The target is nitrogen regulatory protein P-II, a signalling protein that helps regulate nitrogen metabolism.

Target sequence: MKKIEAIIKPFKLDEVKQALLAFDVMGLTVTEAKGFGPKNARTEFYRGVGYDLDFIPAVKIEVTLDDGASGAVVEAIRQAATTGGAGDGKIFVSSVEKVVRIRTGETGRDAI

The binder is a nanobody, numbered sequentially along its chain rather than by an antibody scheme.

Starting design: EVQLVESGGGLVQAGGSLRLSCVASGITLRGRSLAWYRQPPGNERDWVATIKDEIRKFADSVKGRFTVSRDNAKNTLYLQMNSLEPEDTATYYCWDFRARIWGQGTLVTVSS

In silico complex, binder last:
């Protein structure tokens, strides 16, 4: 099983959601996030105090899939979320050792 | 019980065309999300195209050259491949996102 985590621009959420309808994605989790990086860094450092400058809003989409579906979904998210500009985000794919449905205790494919 | 059987593969010259078929049994393809994948020799399976209802999505590498369609009366998924390139050489598989099954595959070889 694969877990997909996509960090995308917030205004792309609806477009990504629409794109995933073609892939029978049964559910996804959305988390509000803030991103920071070299292209998001603004001009000033605060001396002797915090250095958190210019975090940019993002959203994280999480979905867990069969290995057979993951490649299609990764490409669909990338195509829907891209603007060609800075801050388009990243997609992470990891292997999931175990999934347990909280309600039933079902594991593996039956839990997703 | 549920089976997907790919056919129509073969040897073709670069620039040529080929149409693959995937016949399903044990399920009805109407309304389902279906995909084509391909596995180049010695490589992982890569997503090629997905169809659900009127929606069609394609990997960047095949956009404009491949089309995907379904004949519900024949319970068959098609992949029309045009302007074939040697890099399209692979074993092609169909995939059903709900049943999460593969067919046996059909080999396509594109010679230069």
């Amino acid at each position: 099983m694969k877990k997909i985590e996509a960090i995308i621009k917030p205004f792309k959420l609806d477009e990504v959601k629409q794109a995933l309808l073609a892939f029978d994605v049964m559910g996804l989790t959305v988390t509000e996030a803030k991103g920071f990086g070299p292209k998001n860094a603004r001009t000033e450092f605060y001396r002797g105090v915090g250095y958190d400058l210019d975090f940019i809003p993002a959203v994280k989409i999480e979905v867990t899939l069969d290995d057979g579906a993951s490649g299609a979904v990764v490409e669909a998210i990338r195509q829907a979320a891209t603007t060609g500009g800075a801050g388009d985000g990243k997609i992470f794919v990891s292997s999931v050792e175990k999934v347990v449905r909280i309600r039933t205790g079902e594991t593996g494919r039956d839990a997703i | 019980e549920v089976q997907l059987v790919e056919s129509g593969g073969g040897l073709v010259q670069a620039g040529g065309s080929l149409r693959l078929s995937c016949v399903a049994s044990g399920i009805t393809l109407r309304g389902r999300s279906l995909a084509w994948y391909r596995q180049p020799p010695g490589n992982e399976r890569d997503w090629v195209a997905t169809i659900k209802d009127e929606i069609r999505k394609f990997a960047d590498s095949v956009k404009g050259r491949f089309t995907v369609s379904r004949d519900n009366a024949k319970n068959t998924l098609y992949l029309q491949m045009n302007s074939l390139e040697p890099e399209d050489t692979a074993t092609y598989y169909c995939w059903d996102f709900r049943a999460r099954i593969w067919g046996q595959g059909t080999l396509v070889t594109v010679s230069s």

The site spans two helical stretches of the target, Q18 to F23 and G68 to Q79, along with nearby D24, M26, D66 and R109. All structures and binding effects here come from computation, not experiment. Each mutant is built on and compared with the working design, the best so far.

## Mutant 1: F58I

Q: After the F58I swap, does predicted binding go down?

A: No, it stays about level. Binder position 58, in CDR2, hydrogen-bonds to target Q79 through its backbone, which isoleucine does just as phenylalanine did. The starting design remains the working design.

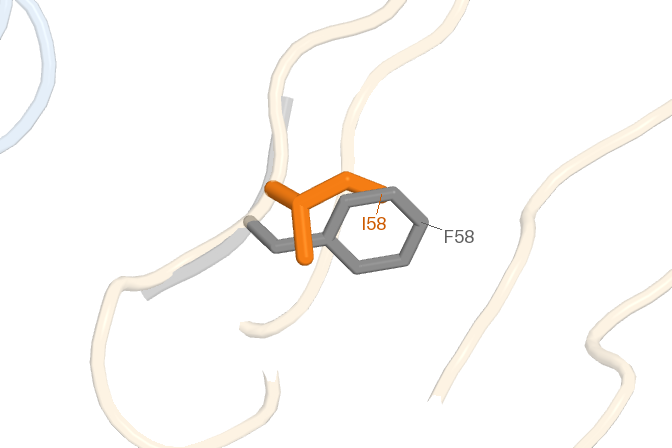
F58I, with no target residue near enough to draw; close-ups show the old side chain in gray, the new in orange and target residues in blue. Here and below, any dashes link polar atoms that lie close in one sampled model; only those that persist from model to model count as bonds in the text.

## Mutant 2: S33V

Q: Is S33V likely to make the binder stickier?

A: No, likely less sticky. The binder's S33, in CDR1, hydrogen-bonds to the backbone of target A22 and lies against F23 and D24. With valine, no reliable binding pose emerges, perhaps because it is branched and lacks a hydroxyl. Serine stays.

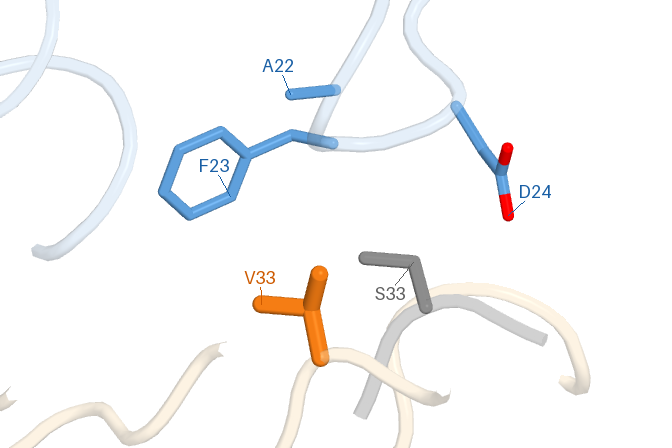
S33V beside target A22, F23 and D24.

## Mutant 3: F58S

Q: How does F58S change binding?

A: It leaves predicted binding about as is. Even a small, polar serine keeps the backbone bond to target Q79, suggesting that the aromatic ring contributes little. The swap is not adopted.

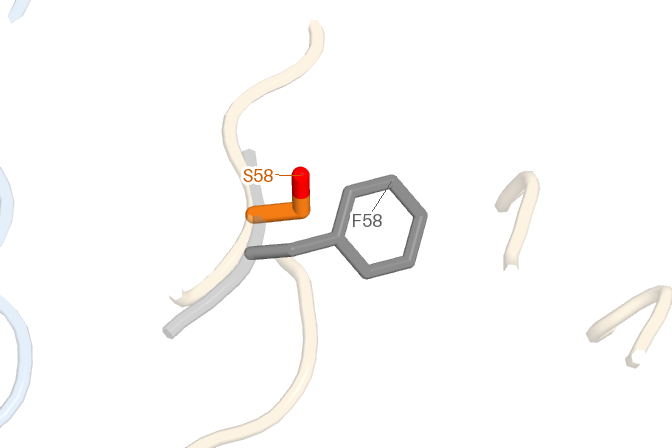
F58S, with no target residue in drawing range.

## Mutant 4: A99D

Q: What is the expected affinity change for A99D?

A: None to speak of. The binder's A99, in CDR3, only grazes target R109. Aspartate could in principle pair with that arginine, but it makes no lasting contact with the target. Alanine stays.

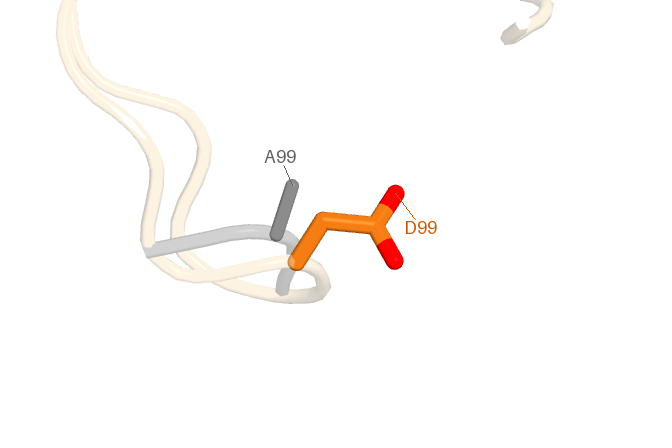
A99D, with no target residue close enough to show.

## Mutant 5: F58W

Q: Does F58W make this a weaker binder?

A: No, predicted binding is essentially unchanged. The larger ring finds nothing new to touch, and the backbone bond to target Q79 persists. The working design stands.

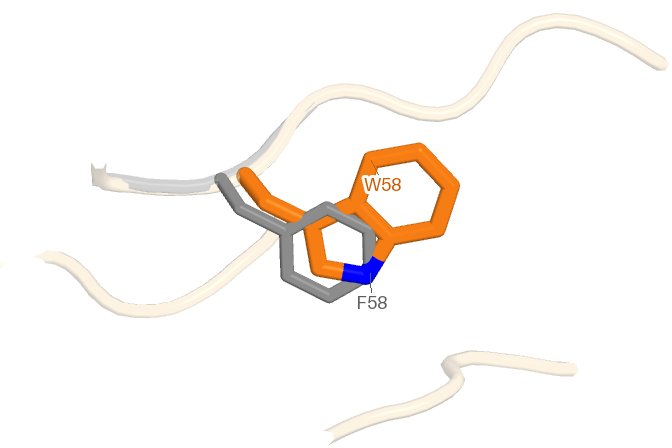
F58W, with no target residue near enough to appear.

## Mutant 6: K57L

Q: Should I prioritize K57L when choosing binders to make?

A: Yes, predicted binding rises. In the binder's CDR2, K57 rests only against target F23, whereas leucine reaches A19, A22 and F23. This nonpolar patch probably suits a hydrophobic side chain better than a charged one.

Elsewhere, binder D60 and K63 gain contacts around target E75 and Q79, while binder W95 and F97 lose theirs with target G68 and A72. K57L joins the working design.

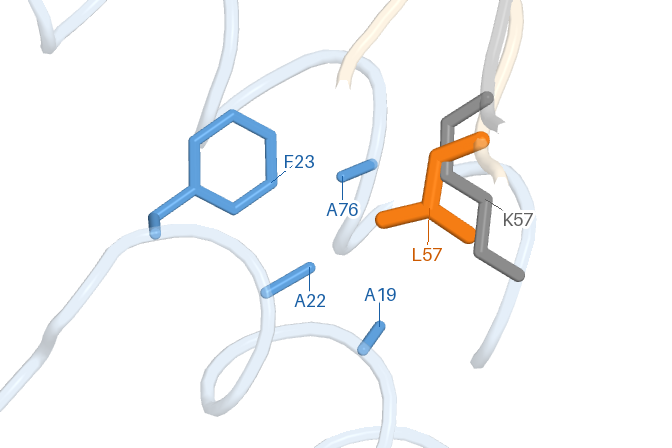
K57L among target A19, A22, F23 and A76.

## Mutant 7: T50L and K52T

Q: After T50L and K52T together, does predicted binding go down?

A: Yes, sharply. Both swaps are in CDR2. Leucine at 50 keeps threonine's contact with target F23 but loses A22. Threonine at 52 still touches target A22 but cannot form lysine's salt bridge with D24.

The binder shifts, and its S33 and W47 come away from target F23. A new salt bridge from binder R98 to target D24 evidently does not compensate. Neither swap can be blamed alone, and neither is kept.

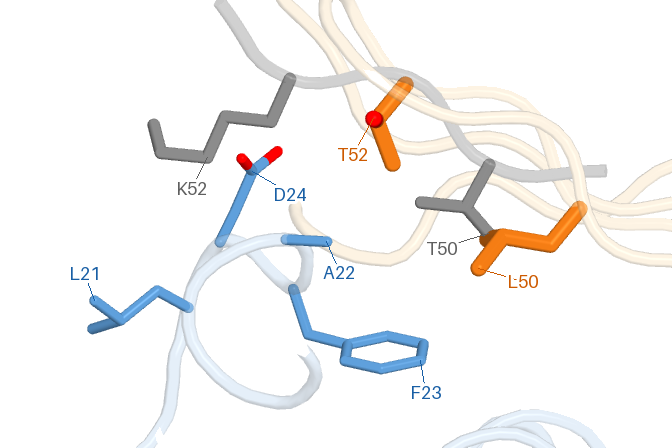
T50L and K52T near target L21, A22, F23 and D24.

## Mutant 8: S33F

Q: Is S33F likely to make the binder stickier?

A: No, likely far less sticky. Phenylalanine gives up serine's hydrogen bond to target A22, and the model finds no convincing pose. The ring may be too large for a spot so close to the target's backbone. The swap is dropped.

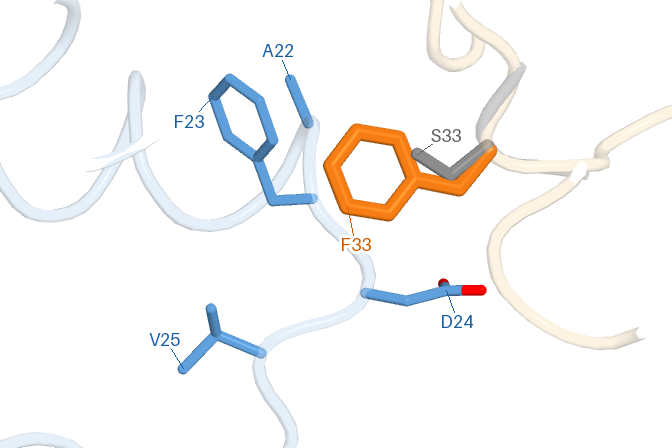
S33F laid onto the earlier design's pose, beside target A22, F23, D24 and V25.

## Mutant 9: K52V and R100E

Q: Briefly, how do K52V and R100E together change binding?

A: They severely erode predicted binding, leaving no dependable pose. In the working design, binder K52 pairs with target D24, and binder R100, in CDR3, pairs with target D66 while lying near R109. Glutamate might suit R109, but it would put a negative charge by D66, and valine cannot pair with D24. Either swap could be responsible, and both are discarded.

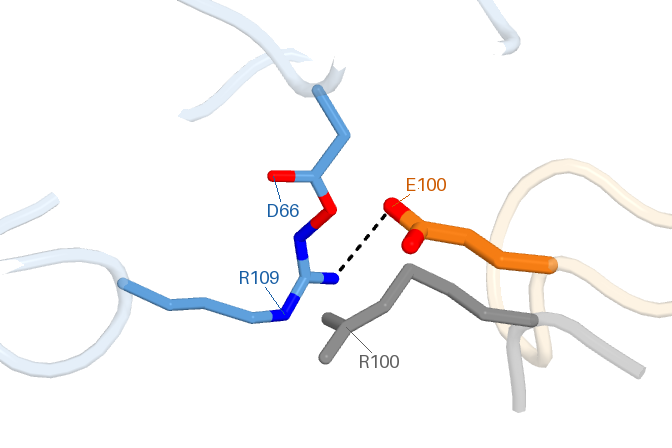
R100E near target D66 and R109.

## Mutant 10: S33D and A59V

Q: What is the expected affinity change for S33D with A59V?

A: A large decrease, with no trustworthy pose. Aspartate at 33 would sit beside target D24, where like charges may repel. Valine adds bulk in CDR2, where the binder's A59 only brushes target E75 and Q79. Their effects cannot be separated, and neither carries forward.

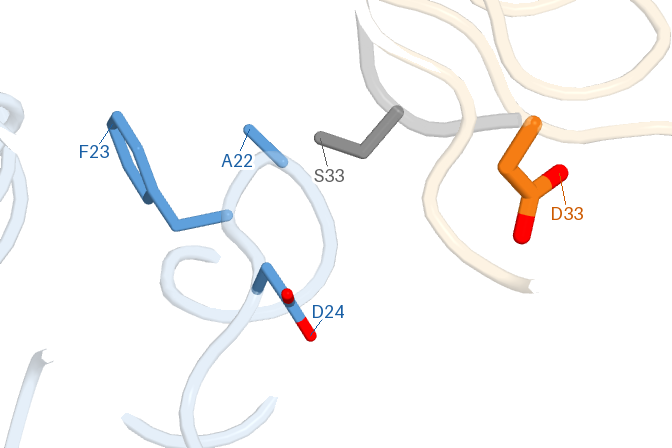
S33D beside target A22, F23 and D24.

## Mutant 11: K52V and A59Q

Q: Do K52V and A59Q together make this a weaker binder?

A: Yes, much weaker in the prediction, and the pose is uncertain. Valine again removes the salt bridge to target D24, while glutamine puts a longer side chain near target E75 and Q79. The lost charge is a plausible cause, but K52V is not tested alone. The working design stands.

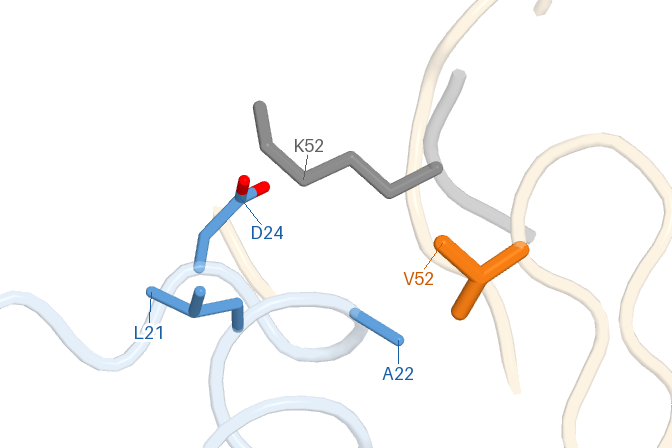
K52V near target L21, A22 and D24.

## Mutant 12: S33M

Q: Should I prioritize S33M?

A: No, predicted binding falls steeply. Methionine is flexible, yet it too yields no credible pose. Like valine and phenylalanine, it is larger than serine and lacks the hydroxyl, so crowding, the lost bond to target A22, or both may matter. Serine stays.

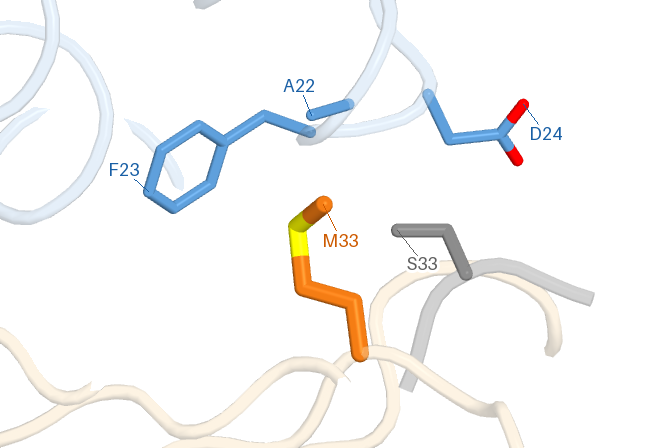
S33M beside target A22, F23 and D24.

## Mutant 13: K52R

Q: After the K52R swap, does predicted binding go down?

A: No, it goes up instead. Arginine keeps lysine's salt bridge to target D24 and its contact with A22, and adds a hydrogen bond to the backbone of L21. Its broad, charged tip can probably serve several partners at once. Despite some losses, including binder Y37's hydrogen bond to target G68, K52R enters the working design.

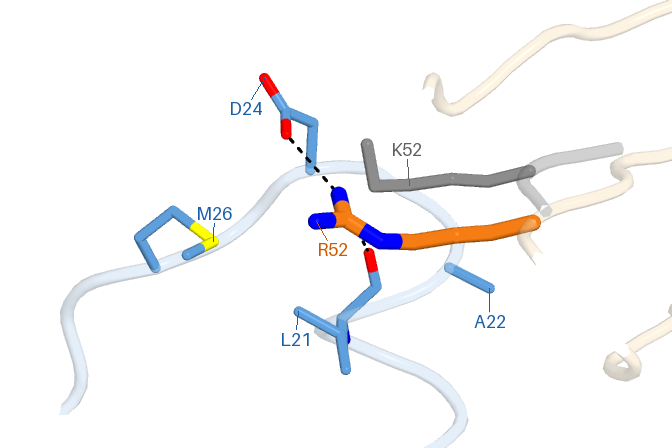
K52R near target L21, A22, D24 and M26.

## Mutant 14: F58I and F97I

Q: Are F58I and F97I together likely to make the binder stickier?

A: Yes, likely stickier. Position 58 keeps its backbone bond to target Q79. In CDR3, isoleucine at 97 keeps phenylalanine's contact with target F23 but no longer touches D24, and binder I55 now reaches target L21.

F58I alone made little predicted difference earlier, which hints at F97I, but that was a different background and F97I is never tested alone. The contacts offer no clear explanation. Both swaps join the working design.

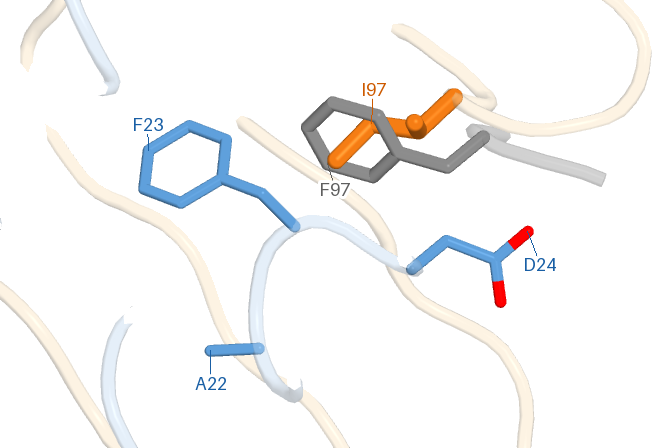
F97I near target A22, F23 and D24.

## Mutant 15: S33V and T50S

Q: How do S33V and T50S together change binding?

A: They badly erode predicted binding, and no reliable pose remains. Valine removes the hydroxyl that bonds to target A22, while serine at 50 trims a methyl group from a residue resting on target A22 and F23. S33V was already unfavorable alone, so this says little about T50S. Neither is kept.

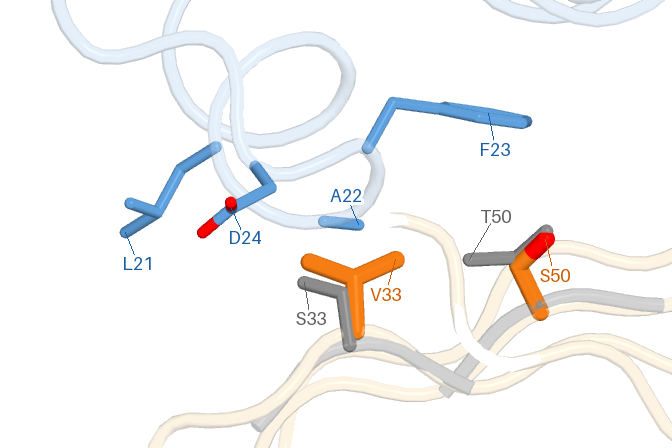
S33V and T50S laid onto the earlier design's pose, near target L21, A22, F23 and D24.

## Mutant 16: R52K

Q: What is the expected affinity change for R52K?

A: A decrease. Lysine preserves the salt bridge to target D24 and the contact with A22, but binder positions 52 and 55 both lose touch with target L21. Charge alone apparently does not account for arginine's advantage. R52 stays.

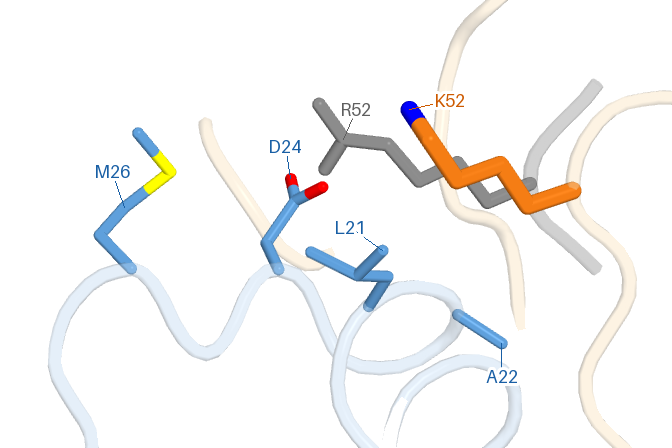
R52K near target L21, A22, D24 and M26.

## Mutant 17: R52M

Q: Does R52M make this a weaker binder?

A: Yes, it is predicted to be weaker. Methionine still lies against target L21 and A22 but cannot pair with D24, and binder I55 again loses target L21. Taken with the lysine result, this suggests that position 52 benefits from both reach and positive charge. Arginine is retained.

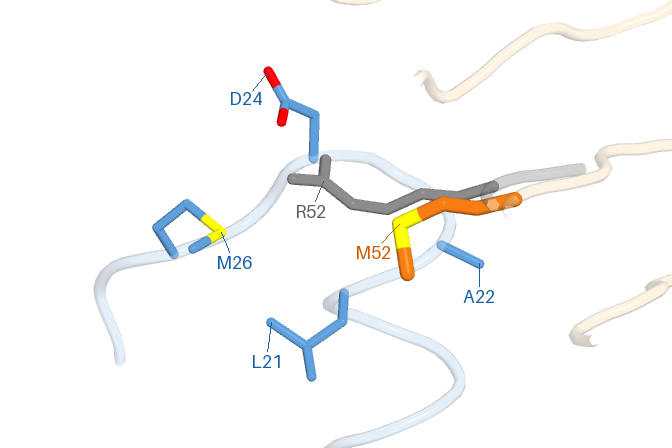
R52M near target L21, A22, D24 and M26.

## Mutant 18: I58P

Q: Should I prioritize I58P?

A: There is no particular reason to, as predicted binding barely moves. Proline lacks a backbone NH, yet the bond to target Q79 survives, which points to the carbonyl oxygen as the binder's contribution. Isoleucine stays.

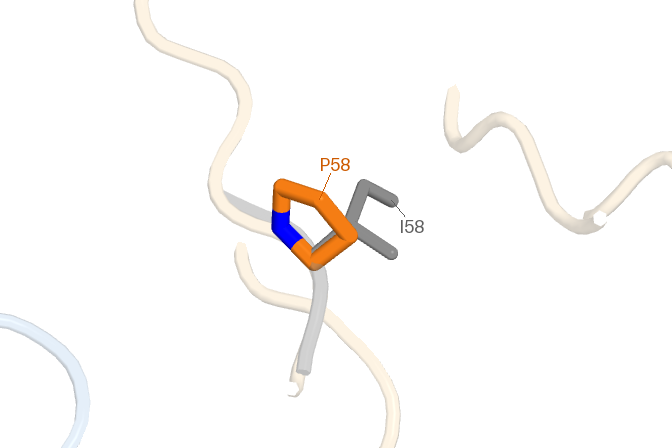
I58P, with no target residue close enough to draw.

## The final design

The best design overall is mutant 14, carrying K52R, K57L, F58I and F97I. It is predicted to bind far better than the start, and its interface is modelled with confidence.

Final sequence: EVQLVESGGGLVQAGGSLRLSCVASGITLRGRSLAWYRQPPGNERDWVATIRDEIRLIADSVKGRFTVSRDNAKNTLYLQMNSLEPEDTATYYCWDIRARIWGQGTLVTVSS

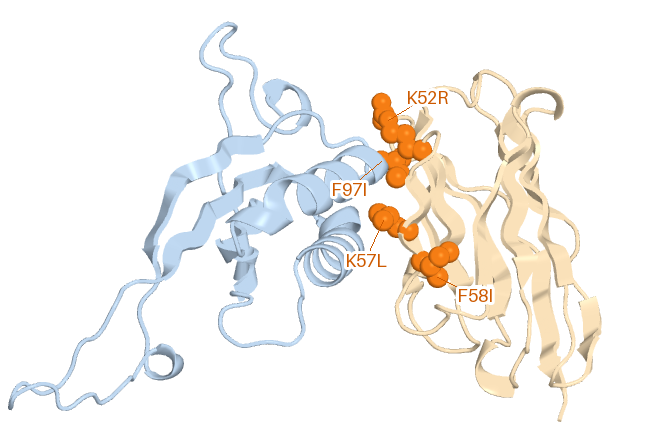
The whole final complex, with the target in pale blue, the binder in pale orange and the side chains that differ from the start as orange spheres.

## What this target wants

The predictions favor nonpolar cover for the target's A19, A22 and F23. Leucine at binder position 57 does this better than lysine, alongside binder W47, T50, I55 and I97. At position 52 they favor arginine, which both lies against target L21 and pairs with D24. At 33 they favor serine, small and able to hydrogen-bond to the backbone of target A22.

Around this core, binder R98 pairs with target D24, binder R100 with target D66, and binder D60 with target R78, though none is tested alone. Position 58 meets target Q79 through its backbone and tolerates every side chain tried, while aspartate at 99 offers nothing.

The predictions argue against larger residues at 33 and against losing the positive charge at 52. T50L, T50S, A59V, A59Q and R100E appear only in unfavorable pairs, so they call for caution, though their individual effects are unknown.